# A two-helix minibinder against the sigma factor SigL

The binder covered a largely helical surface of SigL, an ECF RNA polymerase sigma factor from Micrococcales. There, a strip of leucines, a proline and a tryptophan ran between polar, mostly acidic edges.

Target sequence: MPGRGLVTAHERAEAVLQYALTTSARDLLRYLEYRIGSDDAPDALSDVLLTAWRRAEDLPDDGPEARLWLFGIARNTVLNARRTSRRRSNLTEHLRRHTTETDAESADAGIEVRDAINRLEPELAELIRTVHWDGFTVAEAARLLDLPPSTATSRYQRAREKLRRSLAADDGPIEREDSDGRHTGDVRPAATSTPRIHAVRGGHKTAPAG

Starting binder: SLEELRSRLRLAGKILDIPTEVLTEFAEEHGPSLRKKLERGIEKFRRAYEEFRAKVEAAERAAQ

Predicted starting complex, target first:
């Protein structure tokens, strides 16, 4: 599609924002739901949209950058919401996420994987969700989470390894932890063909190019 | 400028539909117990839109 030609910078920025919001809103709502619960997510989505609208002049022109910018607003909204919740929001968030998952009517393979992700350390779980559910590369996730790129890469690799071991425990014994970079287990078939990781891409359903 | 305000108002109007569509789908997945929360979320953006529209209308009158 050819661009809009020589429209004003203001009109161009607004068109980019409208498109980014239209294509990202469902993903933003799911992002919020997982982190602050179904009760609070609708209000938070409206806050994200309002903030983005009020700051439209700060929007990056590039579609992928605009989407990342919107998720930055969503992350700040989550952090603020957790700060105003009584008690530590980590415990409350954990319980709410389990409740939300129970509301899912489908008992697909995603539920087992969601439980395995929930058992990861918070930093590892967040990185996995950001990449596989929210549809970011590891490099983009590093930027969103304010991590050095090498830290994000190593955490991502570690998170995937822990998920593989957690899910393999349901399949059978043979998991060993003390060895090389790959579990030397004999249980490689799923990892080489259709890995369970792709079944976890719940946040990647409609990743628009922007 | 007045044209910038009008353009921003049109954008808000187009964005207004997004919360309703997305939140309605969300309610269908979670059941009616979230209706009040959903209505509050939709109303929040709608109220901000109406306030901004009033500001634009006042600016239009002042320019005449």
């Amino acid at each position: 599609m050819p661009g809009r030609g020589l429209v004003t910078a203001h009109e161009r920025a607004e068109a980019v924002l409208q498109y980014a919001l239209t294509t990202s809103a469902r993903d933003l709502l799911r992002y919020l739901e997982y982190r602050i619960g179904s009760d609070d997510a609708p209000d938070a989505l409206s806050d994200v949209l309002l903030t983005a609208w009020r700051r439209a002049e700060d929007l990056p022109d590039d579609g992928p950058e605009a989407r990342l910018w919107l998720f930055g607003i969503a992350r700040n909204t989550v952090l603020n919401a957790r700060r105003t919740s009584r008690r530590r929001s980590n415990l409350t968030e954990h319980l709410r996420r389990h409740t939300t998952e129970t509301d899912a009517e489908s008992a697909d393979a995603g539920i087992e994987v969601r439980d395995a992700i929930n058992r990861l350390e918070p930093e590892l779980a967040e990185l996995i969700r950001t990449v596989h559910w929210d549809g970011f590369t590891v490099a983009e996730a590093a930027r969103l989470l304010d991590l050095p790129p090498s830290t994000a890469t190593s955490r991502y690799q570690r998170a995937r390894e822990k998920l593989r071991r957690s899910l393999a425990a349901d399949d059978g014994p043979i998991e060993r932890e003390d060895s090389d970079g790959r579990h030397t287990g004999d249980v490689r078939p799923a990892a080489t063909s259709t890995p369970r990781i792709h079944a976890v891409r719940g946040g990647h359903k409609t990743a628009p190019a922007g | 400028s007045l044209e910038e305000l009008r353009s921003r108002l049109r954008l808000a109007g187009k964005i207004l539909d997004i919360p309703t569509e997305v939140l309605t789908e969300f309610a269908e997945e979670h059941g009616p117990s979230l209706r009040k929360k959903l209505e509050r979320g939709i109303e929040k953006f709608r109220r901000a839109y109406e306030e901004f529209r009033a500001k634009v209308e006042a600016a239009e009158r002042a320019a005449q």

Structures and binding effects alike were computed, not measured, and may be mistaken. Each candidate was made from and compared with the reference, the best design up to that point.

## 1. A48P and F52Y

A48P and F52Y, both in the binder's second helix, greatly reduced predicted binding. Pro48 rested on target Leu50, which alanine had only grazed, and Tyr52 kept phenylalanine's contact with target Trp53. These contacts did not explain the loss, though proline may have strained the helix.

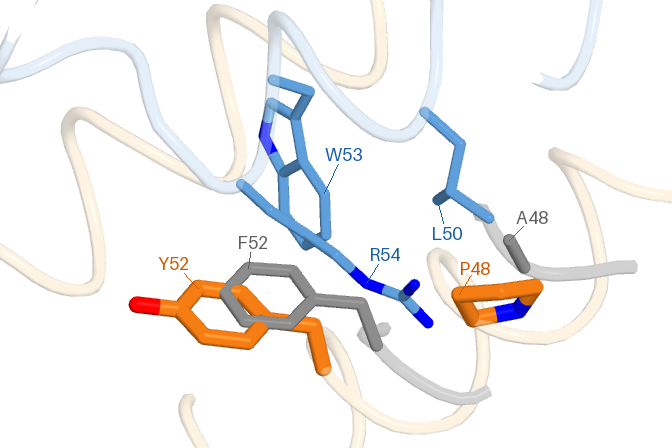
A48P and F52Y beside target Leu50, Trp53 and Arg54, with old side chains gray, new ones orange and target residues blue. In every panel, a dashed line is a polar contact in that particular model; the text goes by what most predictions agree on, which may be fewer bonds.

## 2. A12G and G41A

With A12G and G41A, predicted binding was greatly improved, and this candidate became the reference. In the binder's first helix, Gly12 gave up most of alanine's contact with target Trp53. In its second, Ala41 kept a backbone hydrogen bond to target Ser46 and added packing against Pro42. The new methyl group may have filled a gap and steadied the helix, although neither mutation was tested alone.

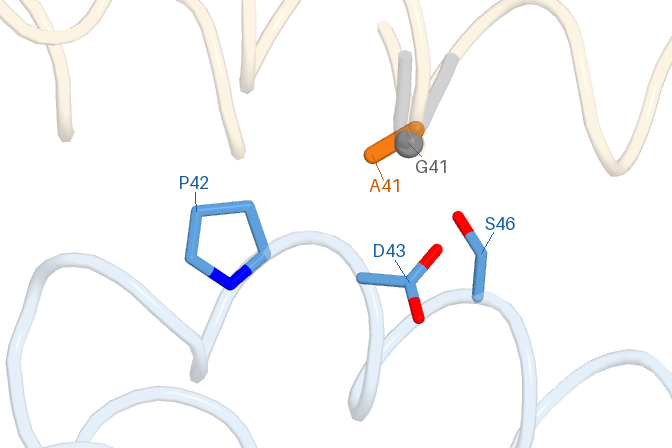
G41A beside target Pro42, Asp43 and Ser46.

## 3. I18A, E25I and F52V

The combination of I18A, E25I and F52V sharply reduced predicted binding. Ala18 touched target Gln18 in place of Leu21 and Leu49, Ile25 lost glutamate's salt bridge to target Arg26, and Val52 still met target Trp53. Since binder Glu29 took over the salt bridge, lost hydrophobic bulk was a plausible cause.

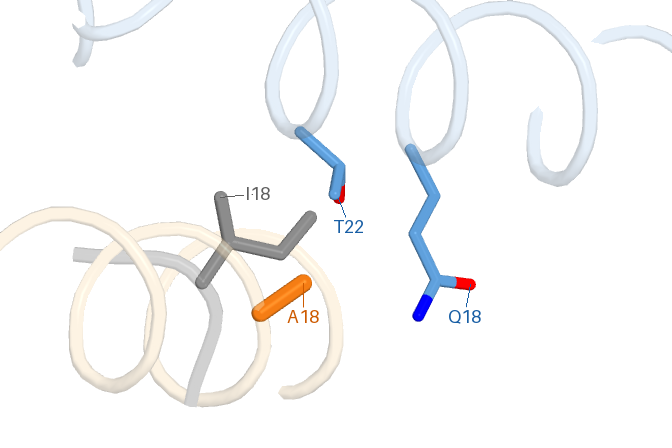
I18A near target Gln18 and Thr22, with the old binder laid onto the new pose.

## 4. I15V, R40A and A48P

Predicted binding was reduced by I15V, R40A and A48P. Binder Ile15 had spanned target Gln18, Leu21 and Trp53, whereas the shorter valine reached only Leu21. Position 40 made no lasting contact in either form, and Pro48 again met target Leu50. Thinner packing or a proline-distorted helix could have been responsible.

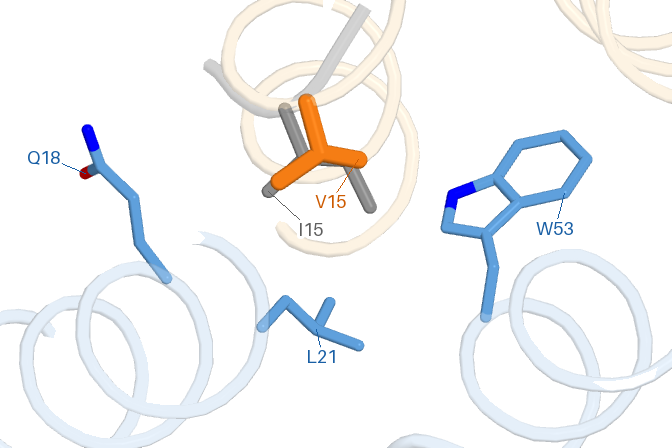
I15V beside target Gln18, Leu21 and Trp53.

## 5. R8Q, D17N and L38M

R8Q, D17N and L38M left predicted binding essentially unchanged. Gln8 lost arginine's contacts with target Arg54 and Glu57 but retained packing and a backbone hydrogen bond with Trp53. Binder position 17 stayed off the interface, and Met38 loosened leucine's contact with target Pro42. The salt bridge to target Glu57 appeared dispensable.

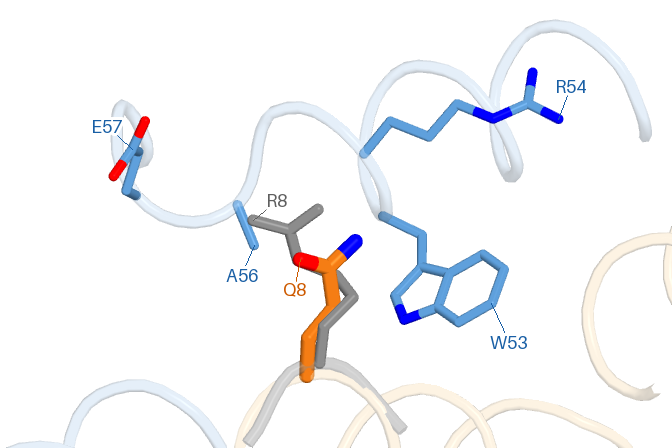
R8Q beside target Trp53, Arg54, Ala56 and Glu57.

## 6. S7R, L34V and K37I

For S7R, L34V and K37I, predicted binding was strongly reduced. Arg7 stayed against target His10 but lost serine's hydrogen bond to Glu14. Val34 and Ile37 both let go of target Asp39, the isoleucine meeting Pro42 instead. Weakening both ends of the interface, including removing a positive charge near an acidic loop, may have been the cause.

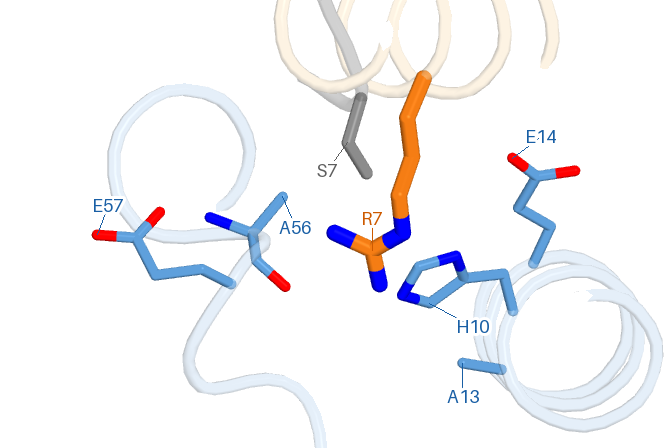
S7R near target His10, Glu14 and Glu57.

## 7. R8H and L34E

Together, R8H and L34E reduced predicted binding. His8 held on to target Trp53 but not Glu57, while Glu34 lost leucine's packing against target Ser38 and Asp39. Because that salt bridge had already seemed expendable, the likelier culprit was glutamate, a negative charge placed near an acidic loop.

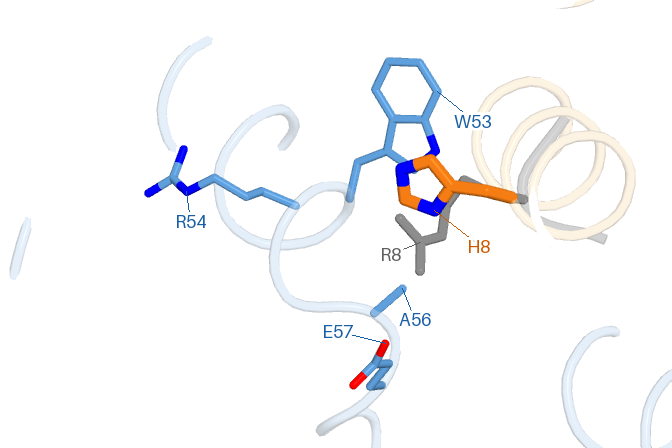
R8H beside target Trp53, Arg54, Ala56 and Glu57.

## 8. R10Y, E25A and F26A

The candidate bearing R10Y, E25A and F26A showed greatly reduced predicted binding. The first two mutations removed salt bridges to target Glu14 and Arg26, although binder Glu29 again paired with the latter. Binder Phe26 had lain among target Leu29, Glu33, Ser38 and Pro42, where alanine merely brushed Leu29. Emptying that site probably contributed.

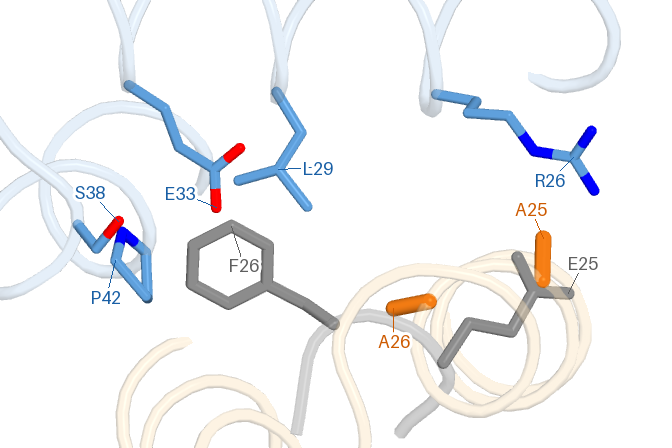
F26A and E25A beside target Arg26, Leu29, Glu33, Ser38 and Pro42.

## 9. I18L and A41Y

Predicted binding was much reduced after I18L and A41Y. Leu18 kept target Leu21 but exchanged Leu49 for Thr22. Tyr41 preserved alanine's contacts and added target Asp43, yet binder Leu23 came away from target Pro42. The large ring may have crowded a space better suited to a methyl group.

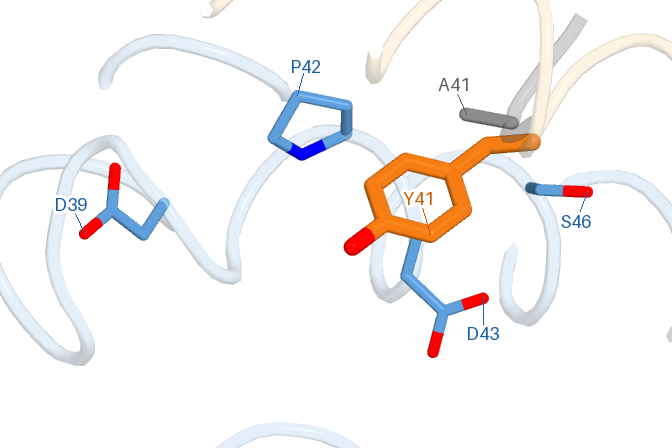
A41Y beside target Asp39, Pro42, Asp43 and Ser46.

## 10. R10P and I15T

R10P with I15T severely reduced predicted binding. Pro10 lost arginine's salt bridge to target Glu14, Thr15 lost all of isoleucine's packing, and the binder shifted on the target. A helix-breaking residue and a polar group facing a hydrophobic patch could each have unseated the first helix.

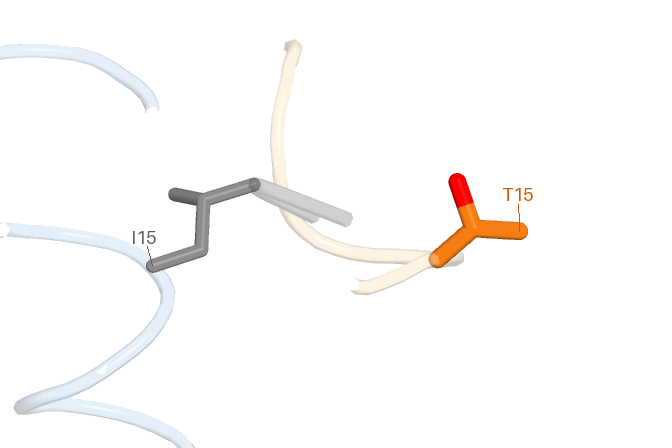
I15T, with the old binder laid onto the new pose and no target residue near enough to draw.

## 11. L11A and I15V

When L11A and I15V were combined, predicted binding was greatly reduced. Ala11 scarcely reached target Glu14, Leu17 and Trp53, all of which leucine had covered. Val15 met target Leu21 and Leu49 but lost Gln18 and Trp53. Shortening both neighbours at once probably left the tryptophan poorly covered.

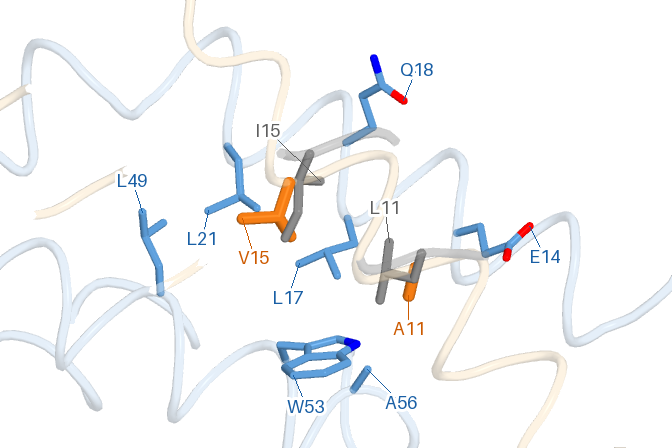
L11A and I15V near target Glu14, Leu17, Gln18, Leu21, Leu49 and Trp53.

## 12. L11A, P19L and F26Y

L11A, P19L and F26Y improved predicted binding and were carried forward in a new reference. Leu19 extended proline's contact with target Leu49 to Leu45 and Ser46, and may also have regularised the helix. Tyr26 kept phenylalanine's packing and added a hydrogen bond to target Glu33. Ala11 again made little contact, but this time binder Ile15 remained and reached target Leu17. The gains at positions 19 and 26 presumably outweighed any cost, though their shares could not be separated.

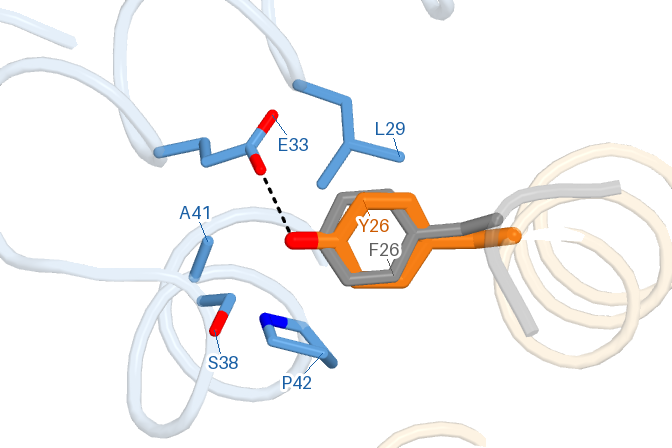
F26Y beside target Leu29, Glu33, Ser38 and Pro42.

## 13. R8V, L38F and A48L

Predicted binding was about the same with R8V, L38F and A48L. Val8 retained arginine's contacts with target Trp53 without the salt bridge to Glu57. Phe38 loosened the contact with target Pro42, while Leu48 reached target Leu50 more fully than alanine had. These changes were apparently minor or offsetting.

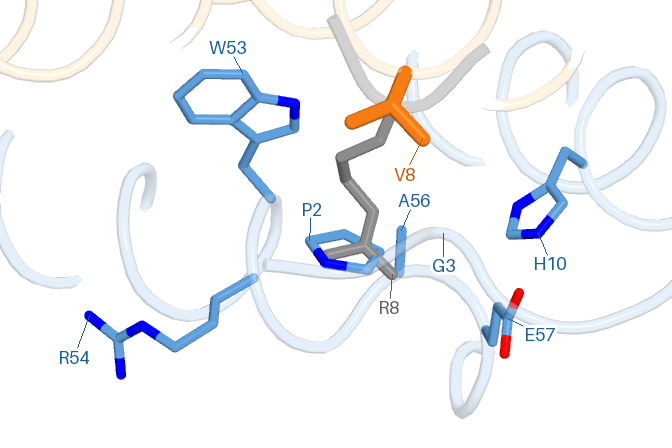
R8V near target His10, Trp53, Arg54 and Glu57.

## 14. E3L and K14R

E3L and K14R made no appreciable difference to predicted binding. Binder position 3 had no stable partner before or after. Arg14 still lay against target Gln18 but lacked lysine's hydrogen bond to it and its salt bridge to target Glu14. Such polar links may have added little because water competes for them.

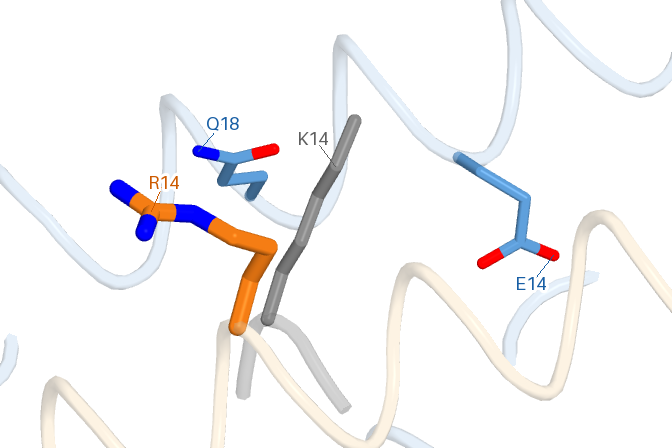
K14R beside target Glu14 and Gln18.

## 15. R8Q and R35L

After R8Q and R35L, predicted binding was effectively unchanged. Gln8 again kept hold of target Trp53 while forfeiting the salt bridge to Glu57, and binder position 35 stayed clear of the target. This strengthened the inference that position 8 did not need a charge.

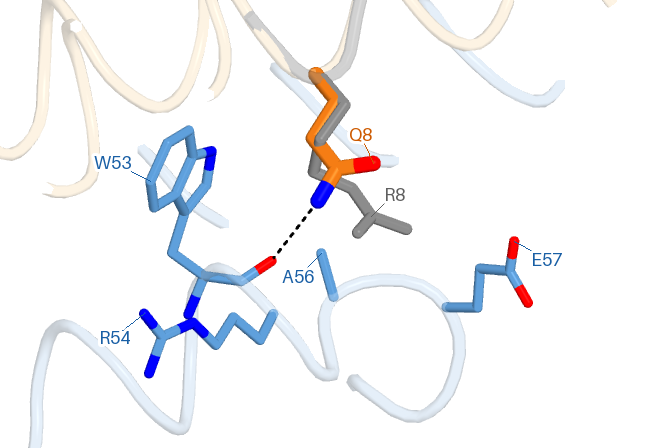
R8Q near target Trp53, Arg54, Ala56 and Glu57.

## The final design and what the predictions favored

Candidate 12 was the best design, carrying L11A, A12G, P19L, F26Y and G41A. Its predicted binding was greatly improved over the start, and its interface was modelled with confidence.

Final binder: SLEELRSRLRAGGKILDILTEVLTEYAEEHGPSLRKKLERAIEKFRRAYEEFRAKVEAAERAAQ

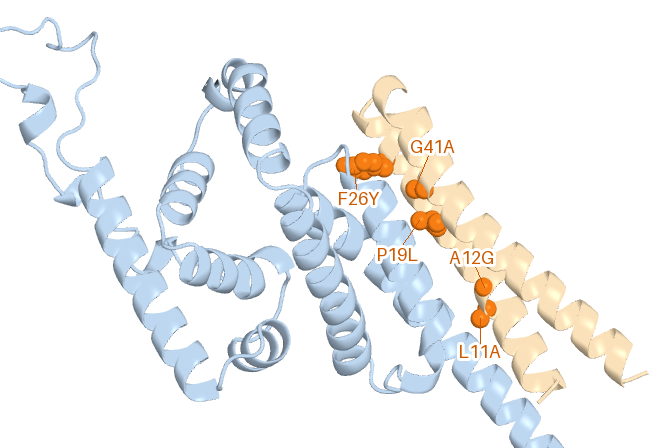
The final complex, with the target pale blue, the binder pale orange and side chains that differ from the start as orange spheres.

Because mutations always came in groups, individual preferences remained inferences. Along the binder's first helix, the predictions favored substantial aliphatic side chains: Ile15 against target Leu21 and Trp53, Ile18 against Leu21, and Leu19 against Leu45 and Leu49. They also favored an aromatic ring at position 26, where tyrosine could hydrogen-bond to target Glu33. On the second helix they favored a small alanine at position 41 against target Pro42, with Leu34 and Lys37 retained beside target Asp39. Binder Phe45 and Lys44 supplied further packing and salt bridges, respectively, but were never varied.

Salt bridges from binder positions 8 and 14 seemed optional, and position 38 tolerated other hydrophobic residues. The predictions disfavored candidates with proline at position 10 or 48, a smaller or polar residue at 15, alanine at 18 or 26, a bulky ring at 41, arginine at 7, or glutamate at 34 beside the target's acidic loop.